# Mutations at the interface between an antibody Fv and a putative cro-like protein

The target is a putative cro-like protein from Lactobacillaceae: MKKEINLALIRERRLKRGFSNEDMAKSLGLASSDKYFRREHGIYKFQASELPALSKKLGIPLEKFFI

The starting Fv, with heavy (HC) and light (LC) chains each numbered sequentially, is: VH: QVQLVQSGAEVKKPGSSVKVSCKASGGTLSKYFVGWVRQAPGQGLEWVGSVIIIYGTINYARKFQGRVTITADKSSNIAYMELTSLRFEDTAVYYCARSPKGYDDDDDDYADTGMAVWGQGTTVTVSS VL: QSALTQPPSASGSPGQSVTISCTGTYNDPDNVNYVSWYQQHAGKVPKLMIFEASKRPSGVPDRFSGSKSGNTASLTVSGLQAEDEADYYCSSFGDEPLSIVFGGGTKLTVL

Folding the sequences together gives this model.
Amino acid sequence: MKKEINLALIRERRLKRGFSNEDMAKSLGLASSDKYFRREHGIYKFQASELPALSKKLGIPLEKFFI
Amino acid sequence: QVQLVQSGAEVKKPGSSVKVSCKASGGTLSKYFVGWVRQAPGQGLEWVGSVIIIYGTINYARKFQGRVTITADKSSNIAYMELTSLRFEDTAVYYCARSPKGYDDDDDDYADTGMAVWGQGTTVTVSS
Amino acid sequence: QSALTQPPSASGSPGQSVTISCTGTYNDPDNVNYVSWYQQHAGKVPKLMIFEASKRPSGVPDRFSGSKSGNTASLTVSGLQAEDEADYYCSSFGDEPLSIVFGGGTKLTVL
Repeated sequence: MKKEINLALIRERRLKRGFSNEDMAKSLGLASSDKYFRREHGIYKFQASELPALSKKLGIPLEKFFI
Repeated sequence: QVQLVQSGAEVKKPGSSVKVSCKASGGTLSKYFVGWVRQAPGQGLEWVGSVIIIYGTINYARKFQGRVTITADKSSNIAYMELTSLRFEDTAVYYCARSPKGYDDDDDDYADTGMAVWGQGTTVTVSS
Repeated sequence: QSALTQPPSASGSPGQSVTISCTGTYNDPDNVNYVSWYQQHAGKVPKLMIFEASKRPSGVPDRFSGSKSGNTASLTVSGLQAEDEADYYCSSFGDEPLSIVFGGGTKLTVL
């Protein structure tokens, strides 16, 4: 079974912490807020190299990203 | 130029099922956001579901969950939408639509989330 | 879930400008940045006119422009022509991945 990233958890936590898509893009080293938006909406996949920064920014343990 | 060609019109009885196909001609579907949208006579556009074929990701509008299945074959360049337990209010034109640019593992600069390429539509009529 | 509200109709005389609004009830304030606009002539398939609030696909005349303010996106059609008479739909992403929401549509009449 293929592991899926829990996008709902990521979105919920981002909104709860009051971070914009731009805030998240900066934290992940993405060139624009559009790139983060696409990732969070499932239009583009989060890359493995981005997950540690995502975990730190949202306070979600790395292993809890996966469904 | 890429074109989306859909299967022909169908007349169905209540309680039956319909499966609409959408084939890309002069391009592909596998790397693209593909949406299914319907329009009942005299009504507006209504989202049914979406797929990104290369990721295997799918979502359906809650109104259709349990009755709609979207499938696709990476090698066939065809997407399908099947709607079951048909009702009279399912009478509509069903469109497939695709993003203008595909997604690529090496390049996340694809910008476009709009549906720029539309199939010709498939009229589904549910009548007794 | 999220709703996009458009006026049901709009009108203008040839050569004038008309603006159609699309107001969303977004949980995410960034969603207005990803509004698309579609034109649909009677009996025809929809055509993408604007994406990402203000970007215009190749081949769409520059008299079609998009803008945003707060939770409201706007489509402005300047230099109004008879051929602009059509239904116009806004859309955005919903609260779930891959989900799409359409506005109810605006019938534009050229007087």

All structures and effects on binding described here are computed rather than measured.

## The light-chain loops and HC Asp108

The first variant, LC D30A with LC Y34R, is predicted to bind far more weakly than the starting design. Originally, LC Asp30 hydrogen-bonds to target Asn21, while LC Tyr34 hydrogen-bonds to target Asp34 and lies against Phe37. The variant cannot be placed reliably on the target, so its contacts are unknown.

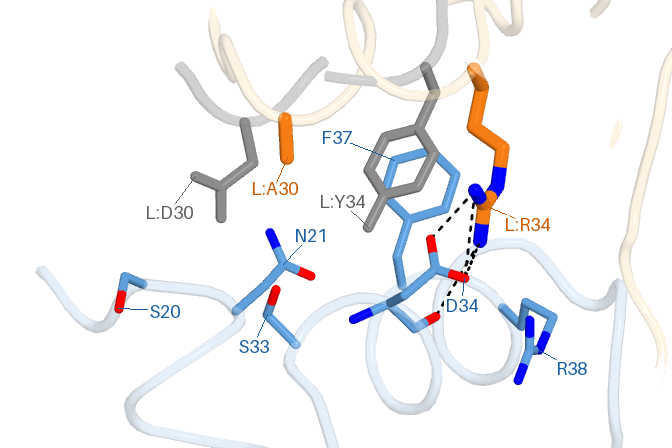
LC Y34R and D30A near target Asn21, Asp34 and Phe37, with old side chains gray, new ones orange and target residues blue. In every panel, a dashed line is a polar contact in that particular model; the text counts only contacts that most of the models share.

Predicted affinity also falls sharply with HC D108V, LC F93H and LC L98H. Valine cannot keep the salt bridges from HC Asp108 to target Lys35 and Arg39, and the histidines replace nonpolar side chains covering target Phe37, His41, Gly42 and Ile43. Either change could be costly, but no dependable binding geometry emerges.

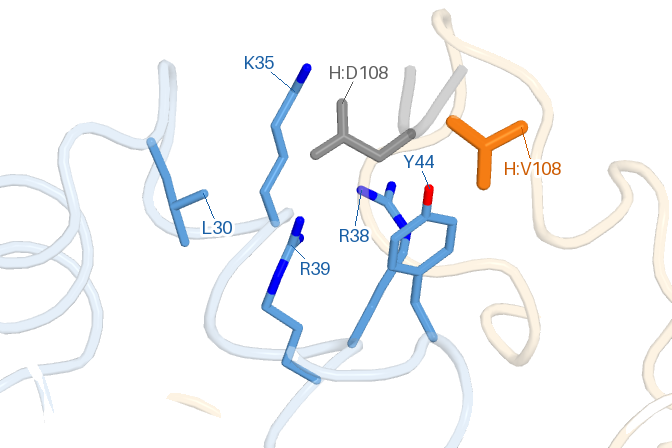
HC D108V, overlaid on the earlier design's pose, near target Lys35, Arg39 and Tyr44.

## Around target Phe37 and Gly42 to Lys45

With HC Y55W and LC Y34F, the modelled interface improves, and this variant becomes the working design. HC Tyr55 touches only target Lys45, whereas the broader tryptophan ring spans Ile43, Tyr44 and Lys45. LC Phe34 gives up the hydrogen bond to target Asp34 but stays against Asp34 and Phe37 and also reaches Arg38. Wider packing plausibly accounts for the gain.

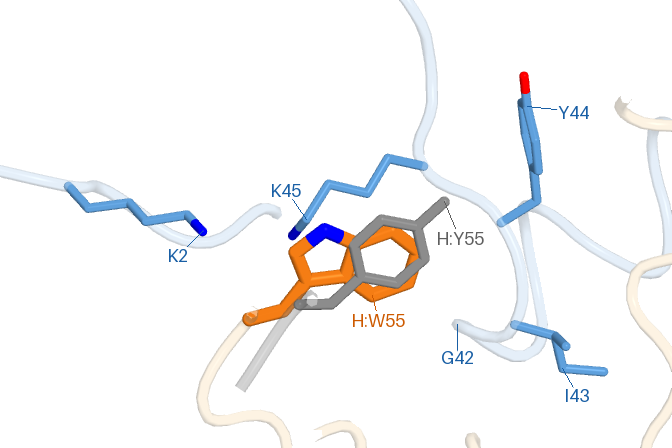
HC Y55W beside target Ile43, Tyr44 and Lys45.

Adding HC D104L and LC N31I is predicted to impair binding. HC Asp104 only grazes target Tyr44, and leucine finds no lasting partner; LC residue 31 meets target Phe37 as either asparagine or isoleucine. The cost may be indirect, since HC Trp55 loses target Ile43 and HC Asp108 loses target Tyr44, although HC Tyr103 gains contact with Ile43.

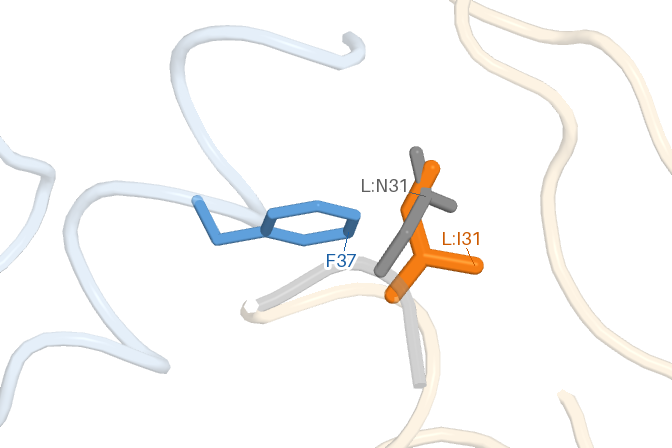
LC N31I beside target Phe37.

A variant carrying HC Y103M, LC D28M and LC N33D is predicted to bind more weakly. LC Met28 forfeits the salt bridges to target Arg11 and Arg14, and LC Asp33 puts a negative charge beside target Asp34, formerly a hydrogen-bond partner. HC Met103 also loses the packing against target Tyr44. Poorer charge matching is a likely cause, though no mutation is tested alone.

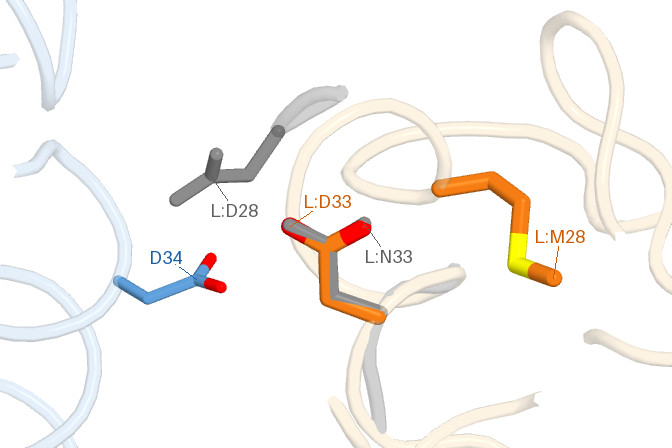
LC D28M and N33D with target Asp34, the old binder superimposed on the new pose.

Predicted affinity rises with the single mutation HC T57R, which joins the working design. Threonine has no stable contact with the target, but the longer arginine forms a salt bridge with target Glu4, rests against Gly42 and hydrogen-bonds to its backbone. Reach and positive charge both appear useful here. Elsewhere, HC Asp109 gains a salt bridge to target Arg38.

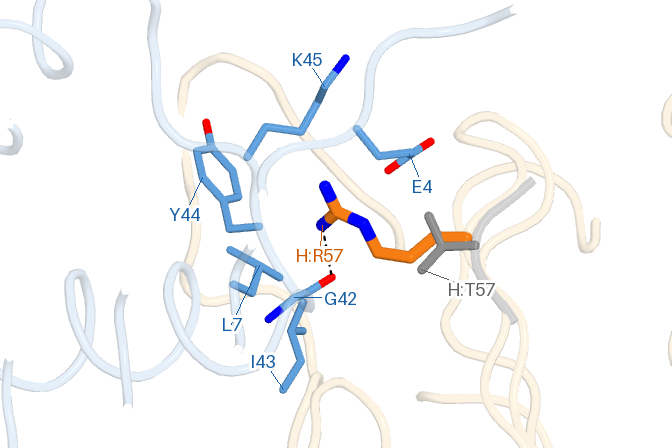
HC T57R near target Glu4 and Gly42.

The modelled interface deteriorates greatly under HC W55D and HC D105I. HC Asp55 pairs with target Lys45 but abandons the tryptophan's contacts with Ile43 and Tyr44. HC Ile105 loses a backbone hydrogen bond to target Tyr44 and merely brushes Gln47. The new salt bridge apparently cannot repay these losses.

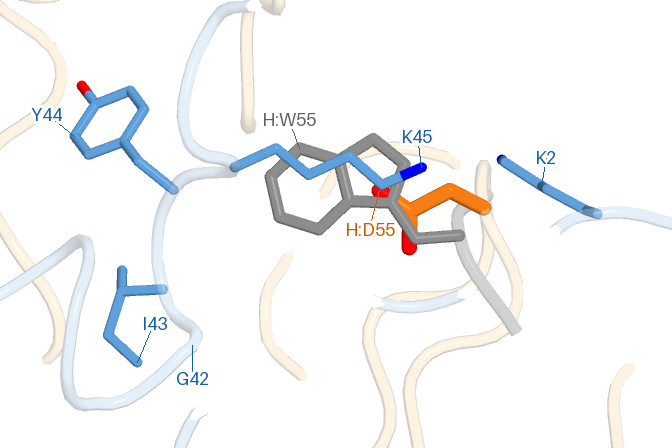
HC W55D beside target Ile43, Tyr44 and Lys45.

The reversion HC W55Y is predicted to impair binding. Contact shrinks from target Ile43, Tyr44 and Lys45 to Lys45 alone, and HC Asp109 loses its salt bridge to target Arg38. This variant isolates the advantage of tryptophan over tyrosine, probably a matter of its larger ring surface, and the working design keeps HC Trp55.

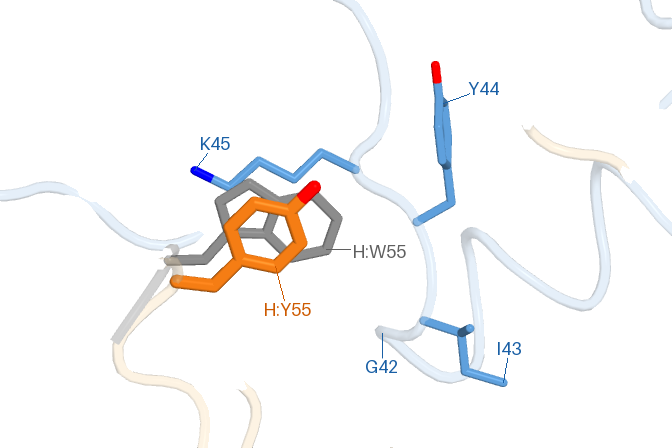
HC W55Y alongside target Gly42 to Lys45.

## CDR-H3 and the neighbouring loops

HC I54N with HC Y103R leaves predicted affinity about the same, and neither is retained. HC residue 54 has no persistent target contact in either form. HC Arg103 trades the tyrosine's packing against target Tyr44 for a glancing contact with Ile43, and LC Asp95 loses its salt bridge to target Arg11. Those interactions seem dispensable in this setting.

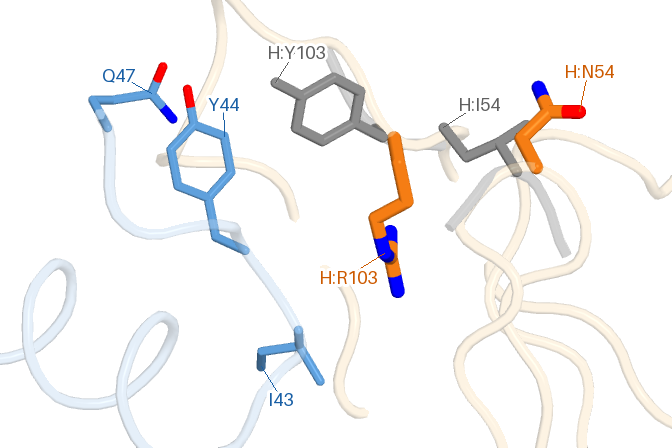
HC Y103R and I54N with target Ile43, Tyr44 and Gln47.

Together, LC D30H, G94I and E96K are predicted to impair binding. LC His30 exchanges a hydrogen bond to target Asn21 for one to Asp34, and adds Ser33 to its packing against Asn21 and Phe37. A marginal contact with target His41 disappears at LC position 94 and persists at 96. LC Asp95 again loses its salt bridge, but the preceding variant tolerates that, so the contacts offer no clear explanation.

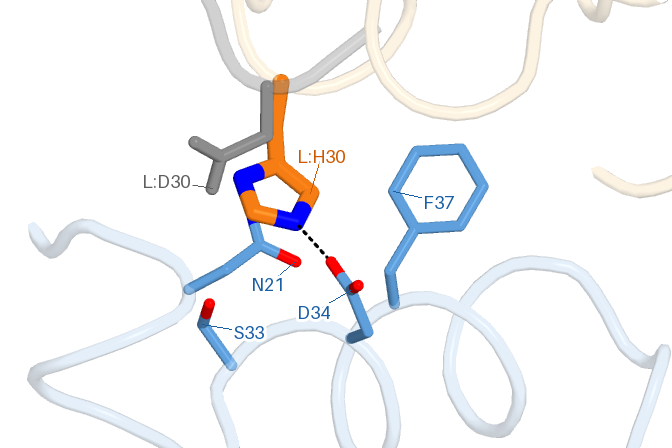
LC D30H among target Asn21, Ser33, Asp34 and Phe37.

With HC D108Q and LC L98Q, predicted affinity falls. HC Gln108 hydrogen-bonds to target Arg39 and Tyr44 but lacks the charge for salt bridges to Lys35 and Arg39. LC Gln98 keeps the main-chain hydrogen bond to target His41 while losing the leucine's packing against Gly42 and Ile43. A neutral amide may be a poor substitute at either site.

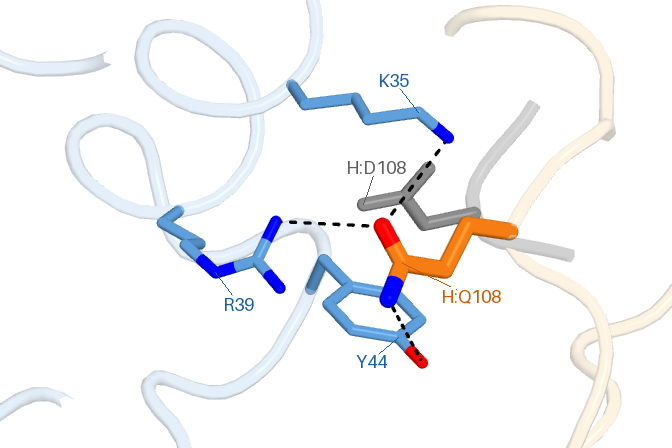
HC D108Q near target Lys35, Arg39 and Tyr44.

The variant combining HC D105Q, HC D112N and LC D30H is predicted to bind about as tightly as the working design, which stays unchanged. HC Gln105 loses the backbone hydrogen bond to target Tyr44, and HC Asn112 swaps a salt bridge with target Arg38 for contact with Ile43. LC His30 again bonds to target Asp34 instead of Asn21 and touches Ser33. These changes may cancel, or each may matter little.

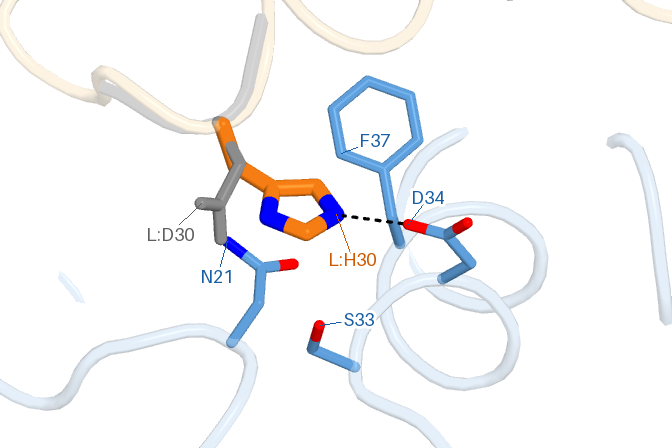
LC D30H with target Asn21, Ser33, Asp34 and Phe37.

HC P100R, K101N and D105E are jointly predicted to improve binding and are carried forward. HC positions 100 and 101 make no sustained target contact before or after, and HC Glu105 preserves the aspartate's backbone hydrogen bond to target Tyr44. The contacts do not explain the gain; altered loop flexibility is one possibility.

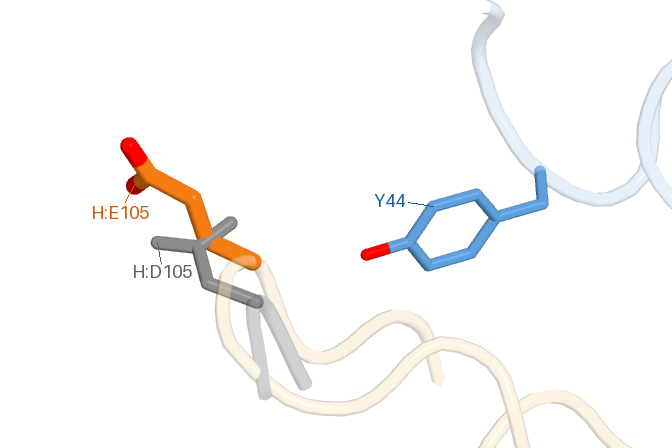
HC D105E beside target Tyr44.

The modelled interface improves with HC Y110S and LC E52F, and both enter the working design. LC Phe52 gives up the glutamate's salt bridge to target Arg38 and settles against Asp34, where an uncharged neighbour may be preferable. HC residue 110 holds no steady contact in either form, yet nearby HC Asp108 and Asp109 gain backbone hydrogen bonds to target Arg38, and HC Ala111 meets target Ile43. CDR-H3 may therefore sit better, through either mutation or both.

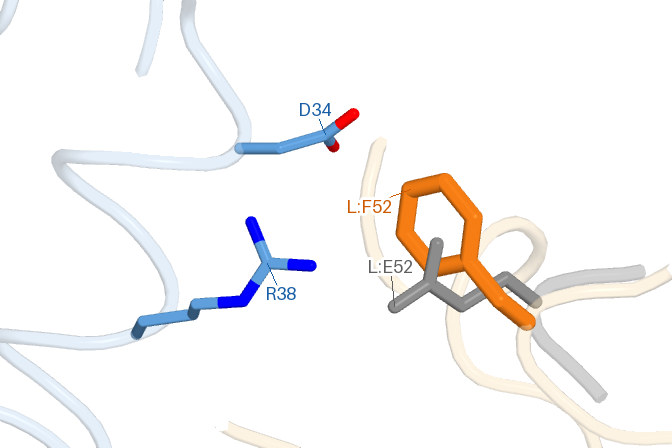
LC E52F near target Asp34 and Arg38.

Predicted affinity falls steeply with HC D108L, HC D109E and LC L98M, which are not kept. The aspartates between them form salt bridges with target Lys35, Arg38 and Arg39. HC Leu108 scarcely reaches Lys35, and HC Glu109, despite its charge, has no stable partner; neighbouring backbone hydrogen bonds to target Arg38 and Tyr44 also vanish. LC Met98 preserves the leucine's contacts with target His41 and Gly42, suggesting that the damage lies in CDR-H3.

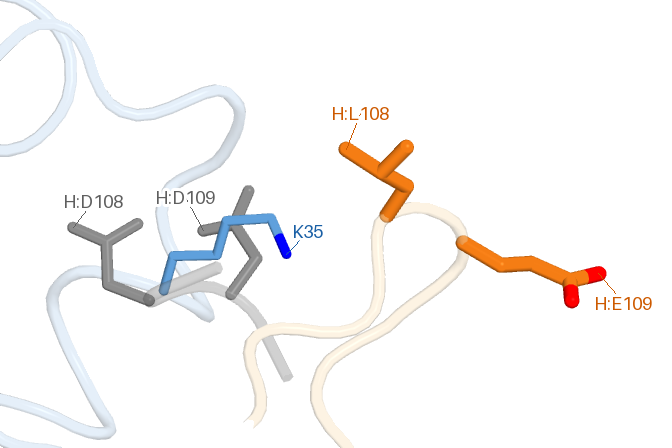
HC D108L and D109E with target Lys35, the old binder superimposed on the new pose.

## The interface as a whole

The best design carries HC Y55W, T57R, P100R, K101N, D105E and Y110S with LC Y34F and E52F. Its interface is modelled with confidence, and it is predicted to bind far more tightly than the starting Fv.

Its sequence is: VH: QVQLVQSGAEVKKPGSSVKVSCKASGGTLSKYFVGWVRQAPGQGLEWVGSVIIIWGRINYARKFQGRVTITADKSSNIAYMELTSLRFEDTAVYYCARSRNGYDEDDDDSADTGMAVWGQGTTVTVSS VL: QSALTQPPSASGSPGQSVTISCTGTYNDPDNVNFVSWYQQHAGKVPKLMIFFASKRPSGVPDRFSGSKSGNTASLTVSGLQAEDEADYYCSSFGDEPLSIVFGGGTKLTVL

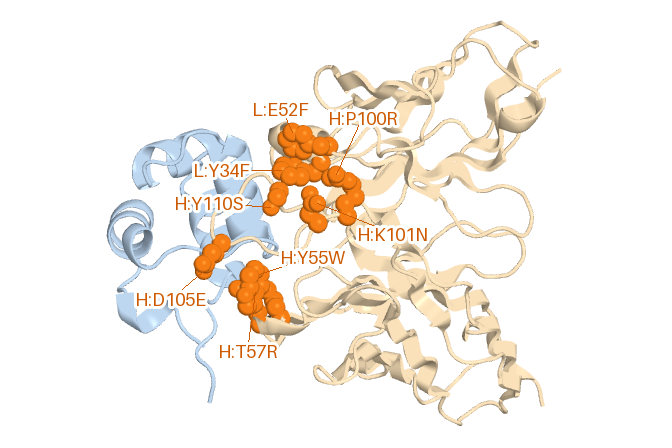
The final complex, with the target pale blue, the binder pale orange and side chains that differ from the start as orange spheres.

The predictions favor acidic side chains opposite the target's basic patches: HC Asp108 and Asp109 against target Lys35, Arg38 and Arg39, and LC Asp28 against target Arg11 and Arg14. Along the target loop from Gly42 to Lys45, they favor a broad aromatic ring at HC 55 and a long, positive side chain at HC 57 that also reaches target Glu4. Only these last two preferences rest on single mutations.

Around target Asp34, Phe37 and His41, the favored design uses phenylalanines at LC 34, 52 and 93, hydrogen-bonding side chains at LC 30 and 33, and a nonpolar residue at LC 98. The predictions argue against neutralizing HC Asp108, shrinking HC Trp55, adding negative charge beside target Asp34, or replacing the packing residues at LC 34, 93 and 98 with charged or strongly polar ones.